The target is a YueI family protein from a Bacillota bacterium, possibly a single domain of it.

Target sequence: MGNTFKNKSELDKAIIAGAFGPPELKKDEKLRYLGFFRERVVQAITFDQLKTLPGKKAIEKALNDKKAFELAVRSECRSEAMPLISLANKKGVSFTVVNNPKFIGEVAIVVVAKEAVDVPKVMAEDE

Starting minibinder sequence: QRLSAPTIENLIFAIEFALKVHEEKGGDPDVVVKFRIRDENGNDIYNRYSGSRAEEQANAAISRLRRELAQ

The predicted pose of the binder on its target:
Amino acid sequence: MGNTFKNKSELDKAIIAGAFGPPELKKDEKLRYLGFFRERVVQAITFDQLKTLPGKKAIEKALNDKKAFELAVRSECRSEAMPLISLANKKGVSFTVVNNPKFIGEVAIVVVAKEAVDVPKVMAEDE
Amino acid sequence: QRLSAPTIENLIFAIEFALKVHEEKGGDPDVVVKFRIRDENGNDIYNRYSGSRAEEQANAAISRLRRELAQ
Repeated sequence: MGNTFKNKSELDKAIIAGAFGPPELKKDEKLRYLGFFRERVVQAITFDQLKTLPGKKAIEKALNDKKAFELAVRSECRSEAMPLISLANKKGVSFTVVNNPKFIGEVAIVVVAKEAVDVPKVMAEDE
Repeated sequence: QRLSAPTIENLIFAIEFALKVHEEKGGDPDVVVKFRIRDENGNDIYNRYSGSRAEEQANAAISRLRRELAQ
């Protein structure tokens, strides 16, 4: 149910609220991945990984993926993320800056697809 | 005052980025920078930076946003 209404909300500004049920795992999942379900995530990096060359390269590789649709950046690292935002723009991948105090964990940046891609590992390597 | 201070700061950041892109492209009126700012309540503020008066429009928007931030 979660993403089926995504394209309608902006035109009509109407969101069909279907958020009954027990969304516990899915809700926590979205709070971990900057508002996106894990199945849409092509690549995610933490604040610490953003400071490293391997972390930056993981996002750069994800931005080259044909399915890359959006780069989401947590507001706390927007300035540090500027080179990646610039790269996304050059590749025609739109960017979103997000500020949600309810987010959990240390994910700072995600690259997401328009639809589920179910990659087996979304986090970059620590080393 | 509808927008929170962090949301206003993110919006200024995105508009300044779009201005930089437009300047780097020599003021090309066909340049488009599309971004989204998502506030703490999950509300999306969409903006599309393009057009022949993009620099003037962006500077006016930044001035307005900075004024709101000061309140």

Every structure and outcome here came from computer prediction, and none was measured in an experiment.

The first variant, F35->D, was computed to be strongly unfavorable. F35, on the binder's first strand, had rested against the target's F95. Aspartate hardly reached that ring, and the binder's A14 lost contact with it too. A small, charged side chain was probably a poor neighbor for this nonpolar surface.

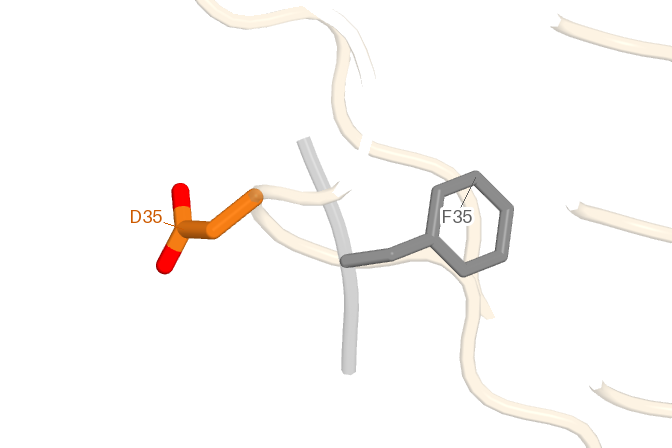
F35->D, with the old binder overlaid on the new pose and the old side chain gray, the new one orange and no target residue (blue in these close-ups) near enough to draw. In every panel, a dashed line is a polar contact in that particular model; the text follows the consensus of the predictions, so the two can differ.

N47->A was computed to be favorable. Neither residue at this position on the binder's second strand made steady contact with the target. Elsewhere, the binder's F13 gained contacts with target residues S79 and V97, and its R36 formed a hydrogen bond to T96, so the benefit may have been indirect. This variant became the template, the design on which further substitutions were made.

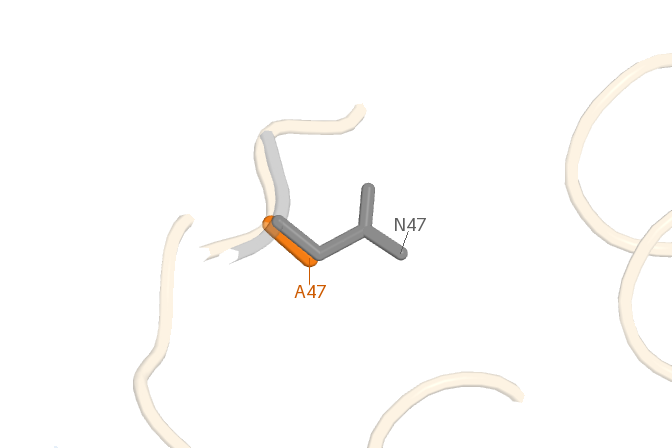
N47->A, with no target residue close enough to show.

For N10->D, the computed effect was very unfavorable. N10, in the binder's first helix, had hydrogen-bonded to the target's R78 and lain against V97. Aspartate might seem a natural partner for arginine, but the variant could not be placed on the target with confidence. One possible reason was the cost of burying a charge beside V97.

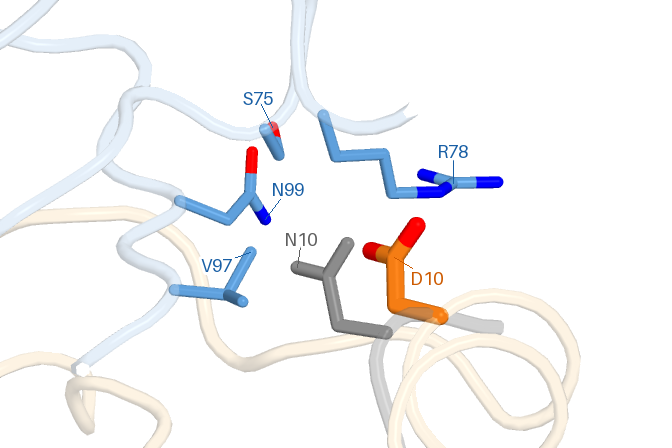
N10->D, overlaid on the earlier pose, with target residues S75, R78, V97 and N99.

R36->H was computed to be highly unfavorable. On the binder's first strand, R36 had formed a salt bridge with the target's E70 and a hydrogen bond to T96. The shorter, mostly neutral histidine lost both, though it kept the backbone pairing with F95 and V97. The binder's R38 took over the bridge to E70, apparently without making up the difference, and F13 slipped off the target's S79.

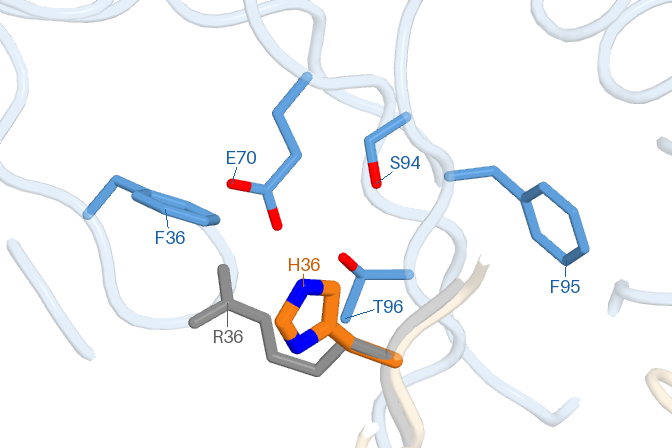
R36->H beside target residues F36, E70, S94, F95 and T96.

Farther along that strand, R38->Y was computed to be strongly unfavorable. R38 had lain against the target's V98 and made backbone hydrogen bonds with V97 and N99. Tyrosine touched T96 and V98, but those bonds vanished and the binder shifted. The bulky ring may have disrupted the pairing between binder and target strands.

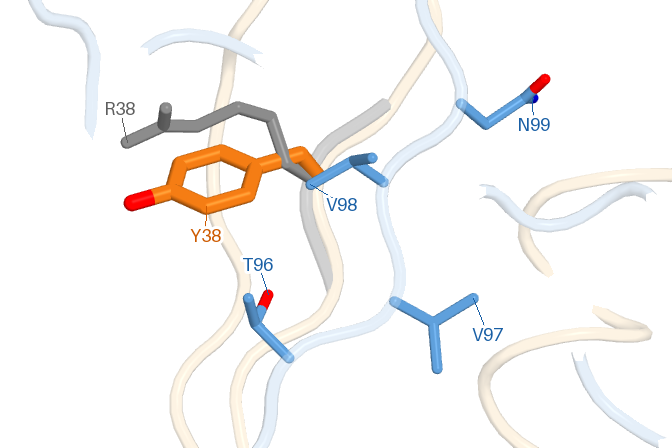
R38->Y, with the old binder overlaid on the new pose, near target residues T96, V97, V98 and N99.

V32->T came out as very unfavorable in the computation. Valine and threonine have similar shapes, and both only grazed the target's N89 from a binder loop. The binder's F13 lost its contact with S79, but the contacts did little to explain so large a drop.

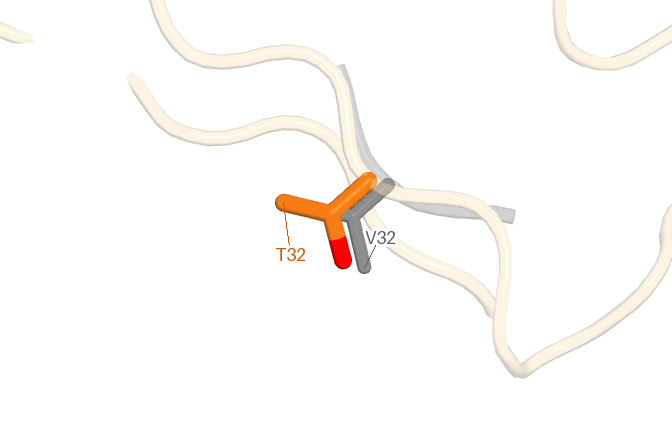
V32->T, with no target residue near enough to draw.

E40->S was computed to be neutral, and the template stayed as it was. This binder loop position hydrogen-bonded to the target's N99 backbone to backbone, which serine did just as glutamate had.

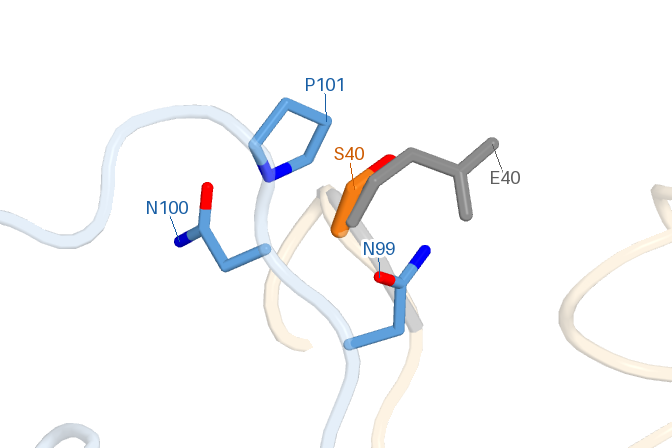
E40->S beside target residues N99, N100 and P101.

The computed effect of Y46->D was favorable. Neither side chain engaged the target steadily from the binder's second strand, and the contacts did not account for the gain. The binder's R36 even lost its salt bridge to E70 and its hydrogen bond to T96, suggesting that these were dispensable and that histidine had fared poorly at 36 for some additional reason. The variant, carrying Y46->D + N47->A, became the template.

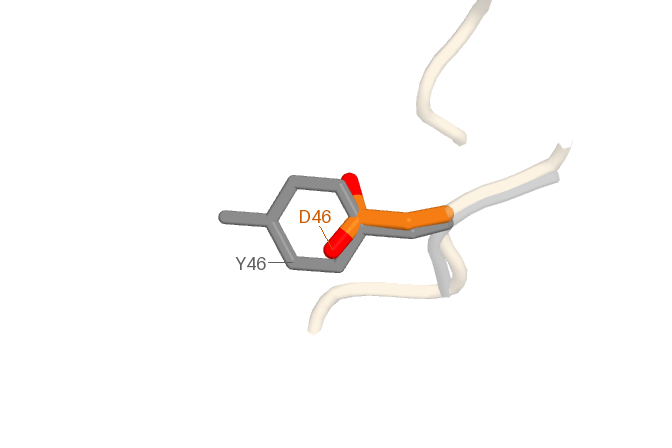
Y46->D, with no target residue close enough to show.

I37->M was computed to be severely unfavorable. From the binder's first strand, I37 had nestled against the target's V97, whereas with methionine the prediction found no reliable binding arrangement. Both are hydrophobic, but isoleucine's branched shape suits a strand and may have fitted here better than a long, flexible chain.

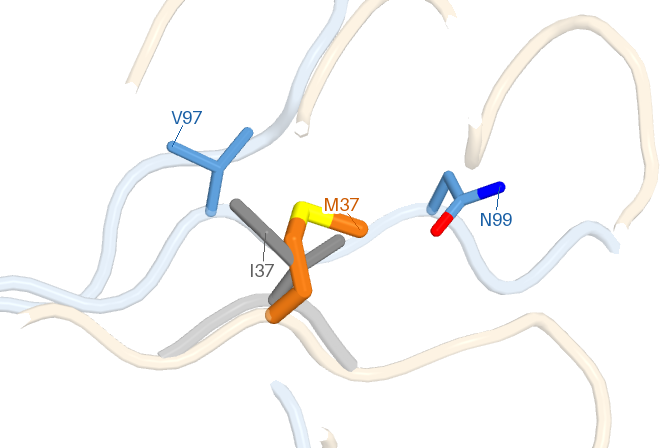
I37->M near target residues V97 and N99.

P6->A made no appreciable computed difference and was not kept. Both residues only brushed the target's N99 from the binder's first helix, so proline's rigid ring seemed unnecessary.

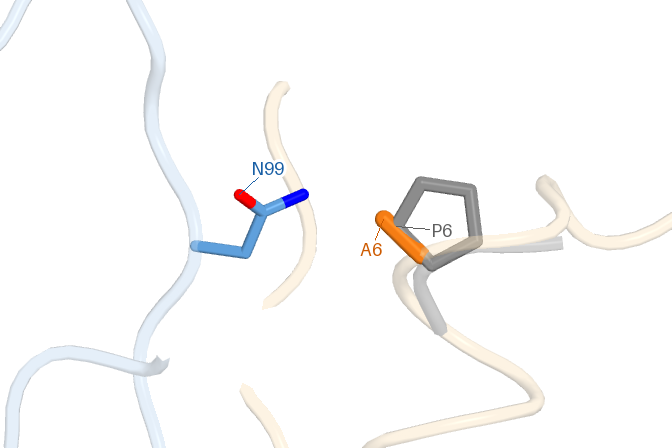
P6->A beside target residue N99.

Later in that helix, V21->Y was also computed to be neutral. Tyrosine settled against the target's N89, which valine had only skimmed, and the binder's V33 gained contact there as well. The extra contact brought no predicted advantage, so valine stayed.

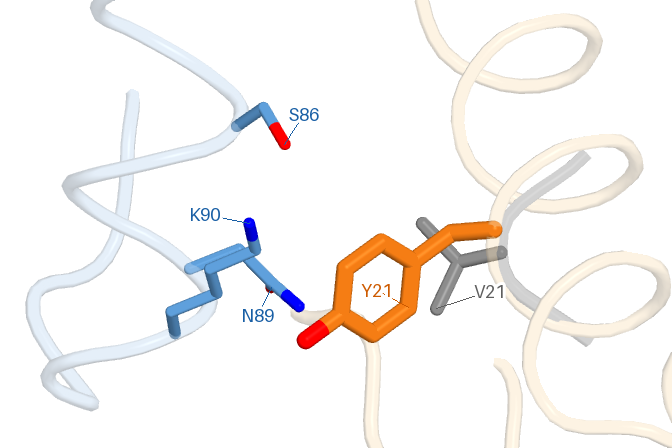
V21->Y with target residues S86, N89 and K90.

N10->S was computed to be unfavorable. Serine lost asparagine's hydrogen bond to the target's R78 and made only glancing contact with S75, R78 and V97. Although polar and uncharged, it was probably too short to do the same job.

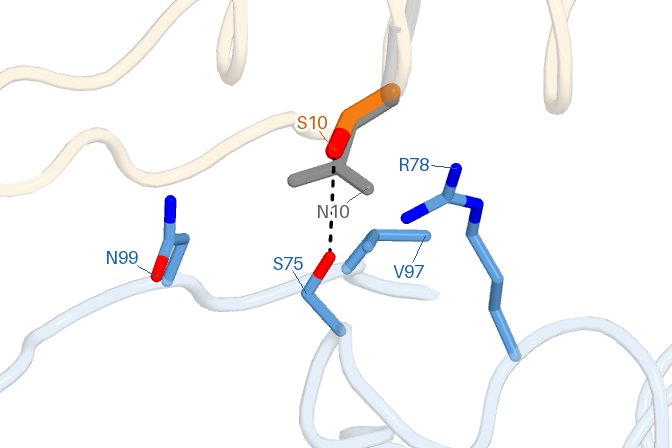
N10->S among target residues S75, R78, V97 and N99.

Next door, E9->D left the computed result essentially unchanged and was not adopted. Both acidic side chains sat at the fringe of the target's R78, and neither formed a salt bridge with it.

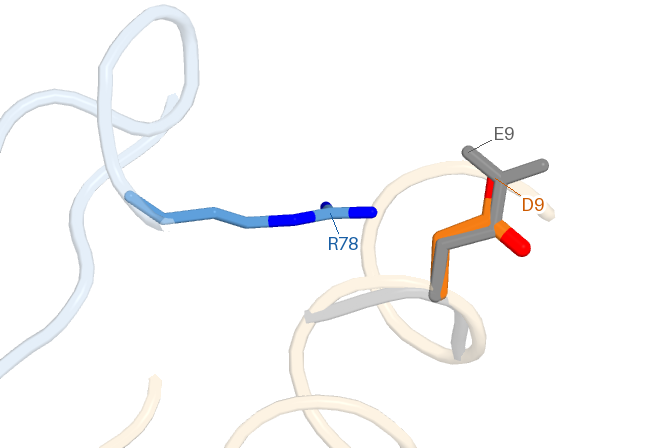
E9->D near target residue R78.

E40->P was computed to be neutral. Proline, which has no backbone NH to donate, gave up the hydrogen bond to the target's N99 and instead leaned against N99 and P101. The new contacts may have offset the loss, or the bond may have mattered little. The template kept glutamate.

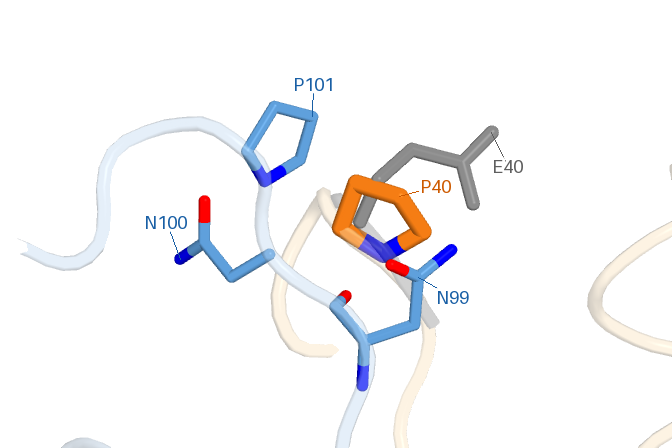
E40->P beside target residues N99, N100 and P101.

With N10->G, the computed outcome was strongly unfavorable. Glycine lost the hydrogen bond to the target's R78 and scarcely met V97. The binder's P6 gained contact with N99, while F13 left S79. Glycine can also destabilize a helix, but all three replacements pointed to a need for asparagine's combination of reach and neutral polarity.

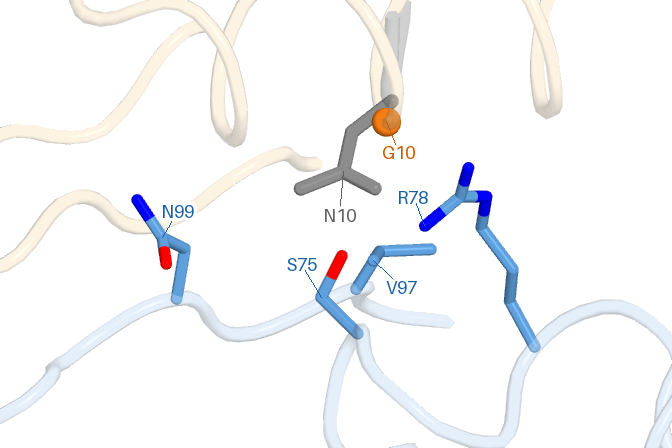
N10->G among target residues S75, R78, V97 and N99.

F35->I was computed to be highly unfavorable. Isoleucine still contacted the target's F95, and the binder's R38 added a contact with T96, so no lost contact explained the result. Hydrophobicity alone was apparently insufficient, and phenylalanine's size or flat ring may have mattered.

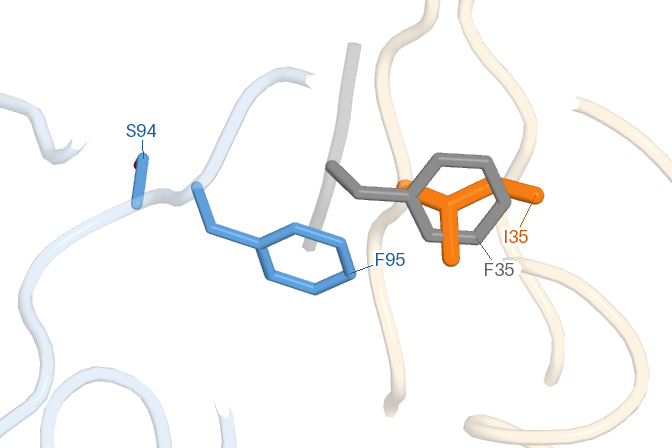
F35->I beside target residues S94 and F95.

Removing that side chain with F35->G was likewise computed to be very unfavorable. Glycine had no lasting contact with the target, and the binder's F13 lost S79, although R38 picked up T96 and a salt bridge to E70. As with aspartate and isoleucine, the missing aromatic ring was the likely cause.

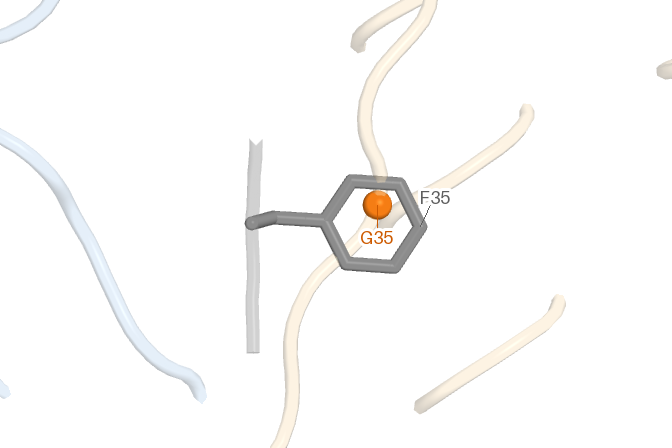
F35->G, with the old binder overlaid on the new pose and no target residue near enough to draw.

K34->N had a negligible computed effect and was not retained. On the binder's first strand, K34 had made a backbone hydrogen bond to the target's S94, while asparagine only lightly touched N89, S94 and F95. That bond seemed to contribute little.

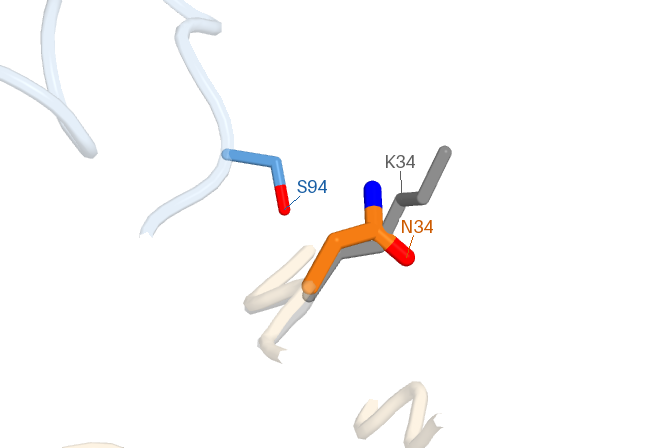
K34->N beside target residue S94.

The best design overall carried Y46->D + N47->A. It was computed to be far more favorable than the starting binder, with a confidently predicted interface.

Final sequence: QRLSAPTIENLIFAIEFALKVHEEKGGDPDVVVKFRIRDENGNDIDARYSGSRAEEQANAAISRLRRELAQ

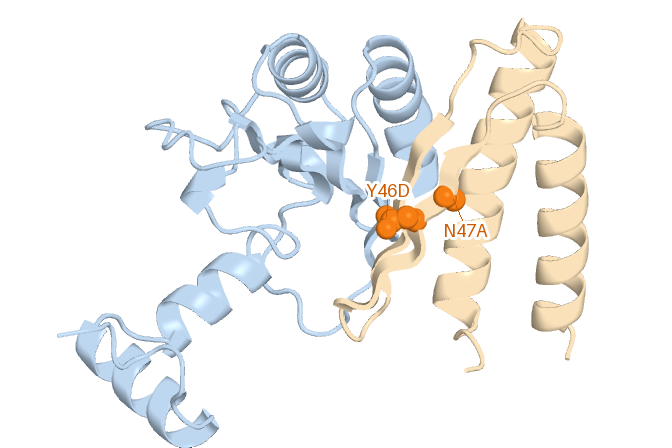
The final complex, with the target pale blue, the binder pale orange and the side chains changed from the start as orange spheres.

For this target, the predictions favored a binder that paired a strand with the target's strand while laying a helix alongside. Binder residues R36 and R38 supplied backbone hydrogen bonds to F95, V97 and N99, and arginine fared better than the replacement tried at each, although a salt bridge to E70 appeared optional. The strand also needed the aromatic F35 against the target's F95 and the branched, hydrophobic I37 against V97.

On the binder's helix, the preferred residue was N10, a neutral amide able to reach the target's R78. The binder's F13 and F17 covered the target helix around M82 and I85, and A14 met F95, though none of those three was varied.

The predictions argued against charge or shortening at binder position 10, loss of the ring at 35, histidine at 36, methionine at 37, tyrosine at 38 and threonine at 32. Positions 6, 9, 21, 34 and 40 tolerated the substitutions tried. Away from the interface, aspartate at 46 and alanine at 47 were favored, which made positions without direct target contact worth exploring too.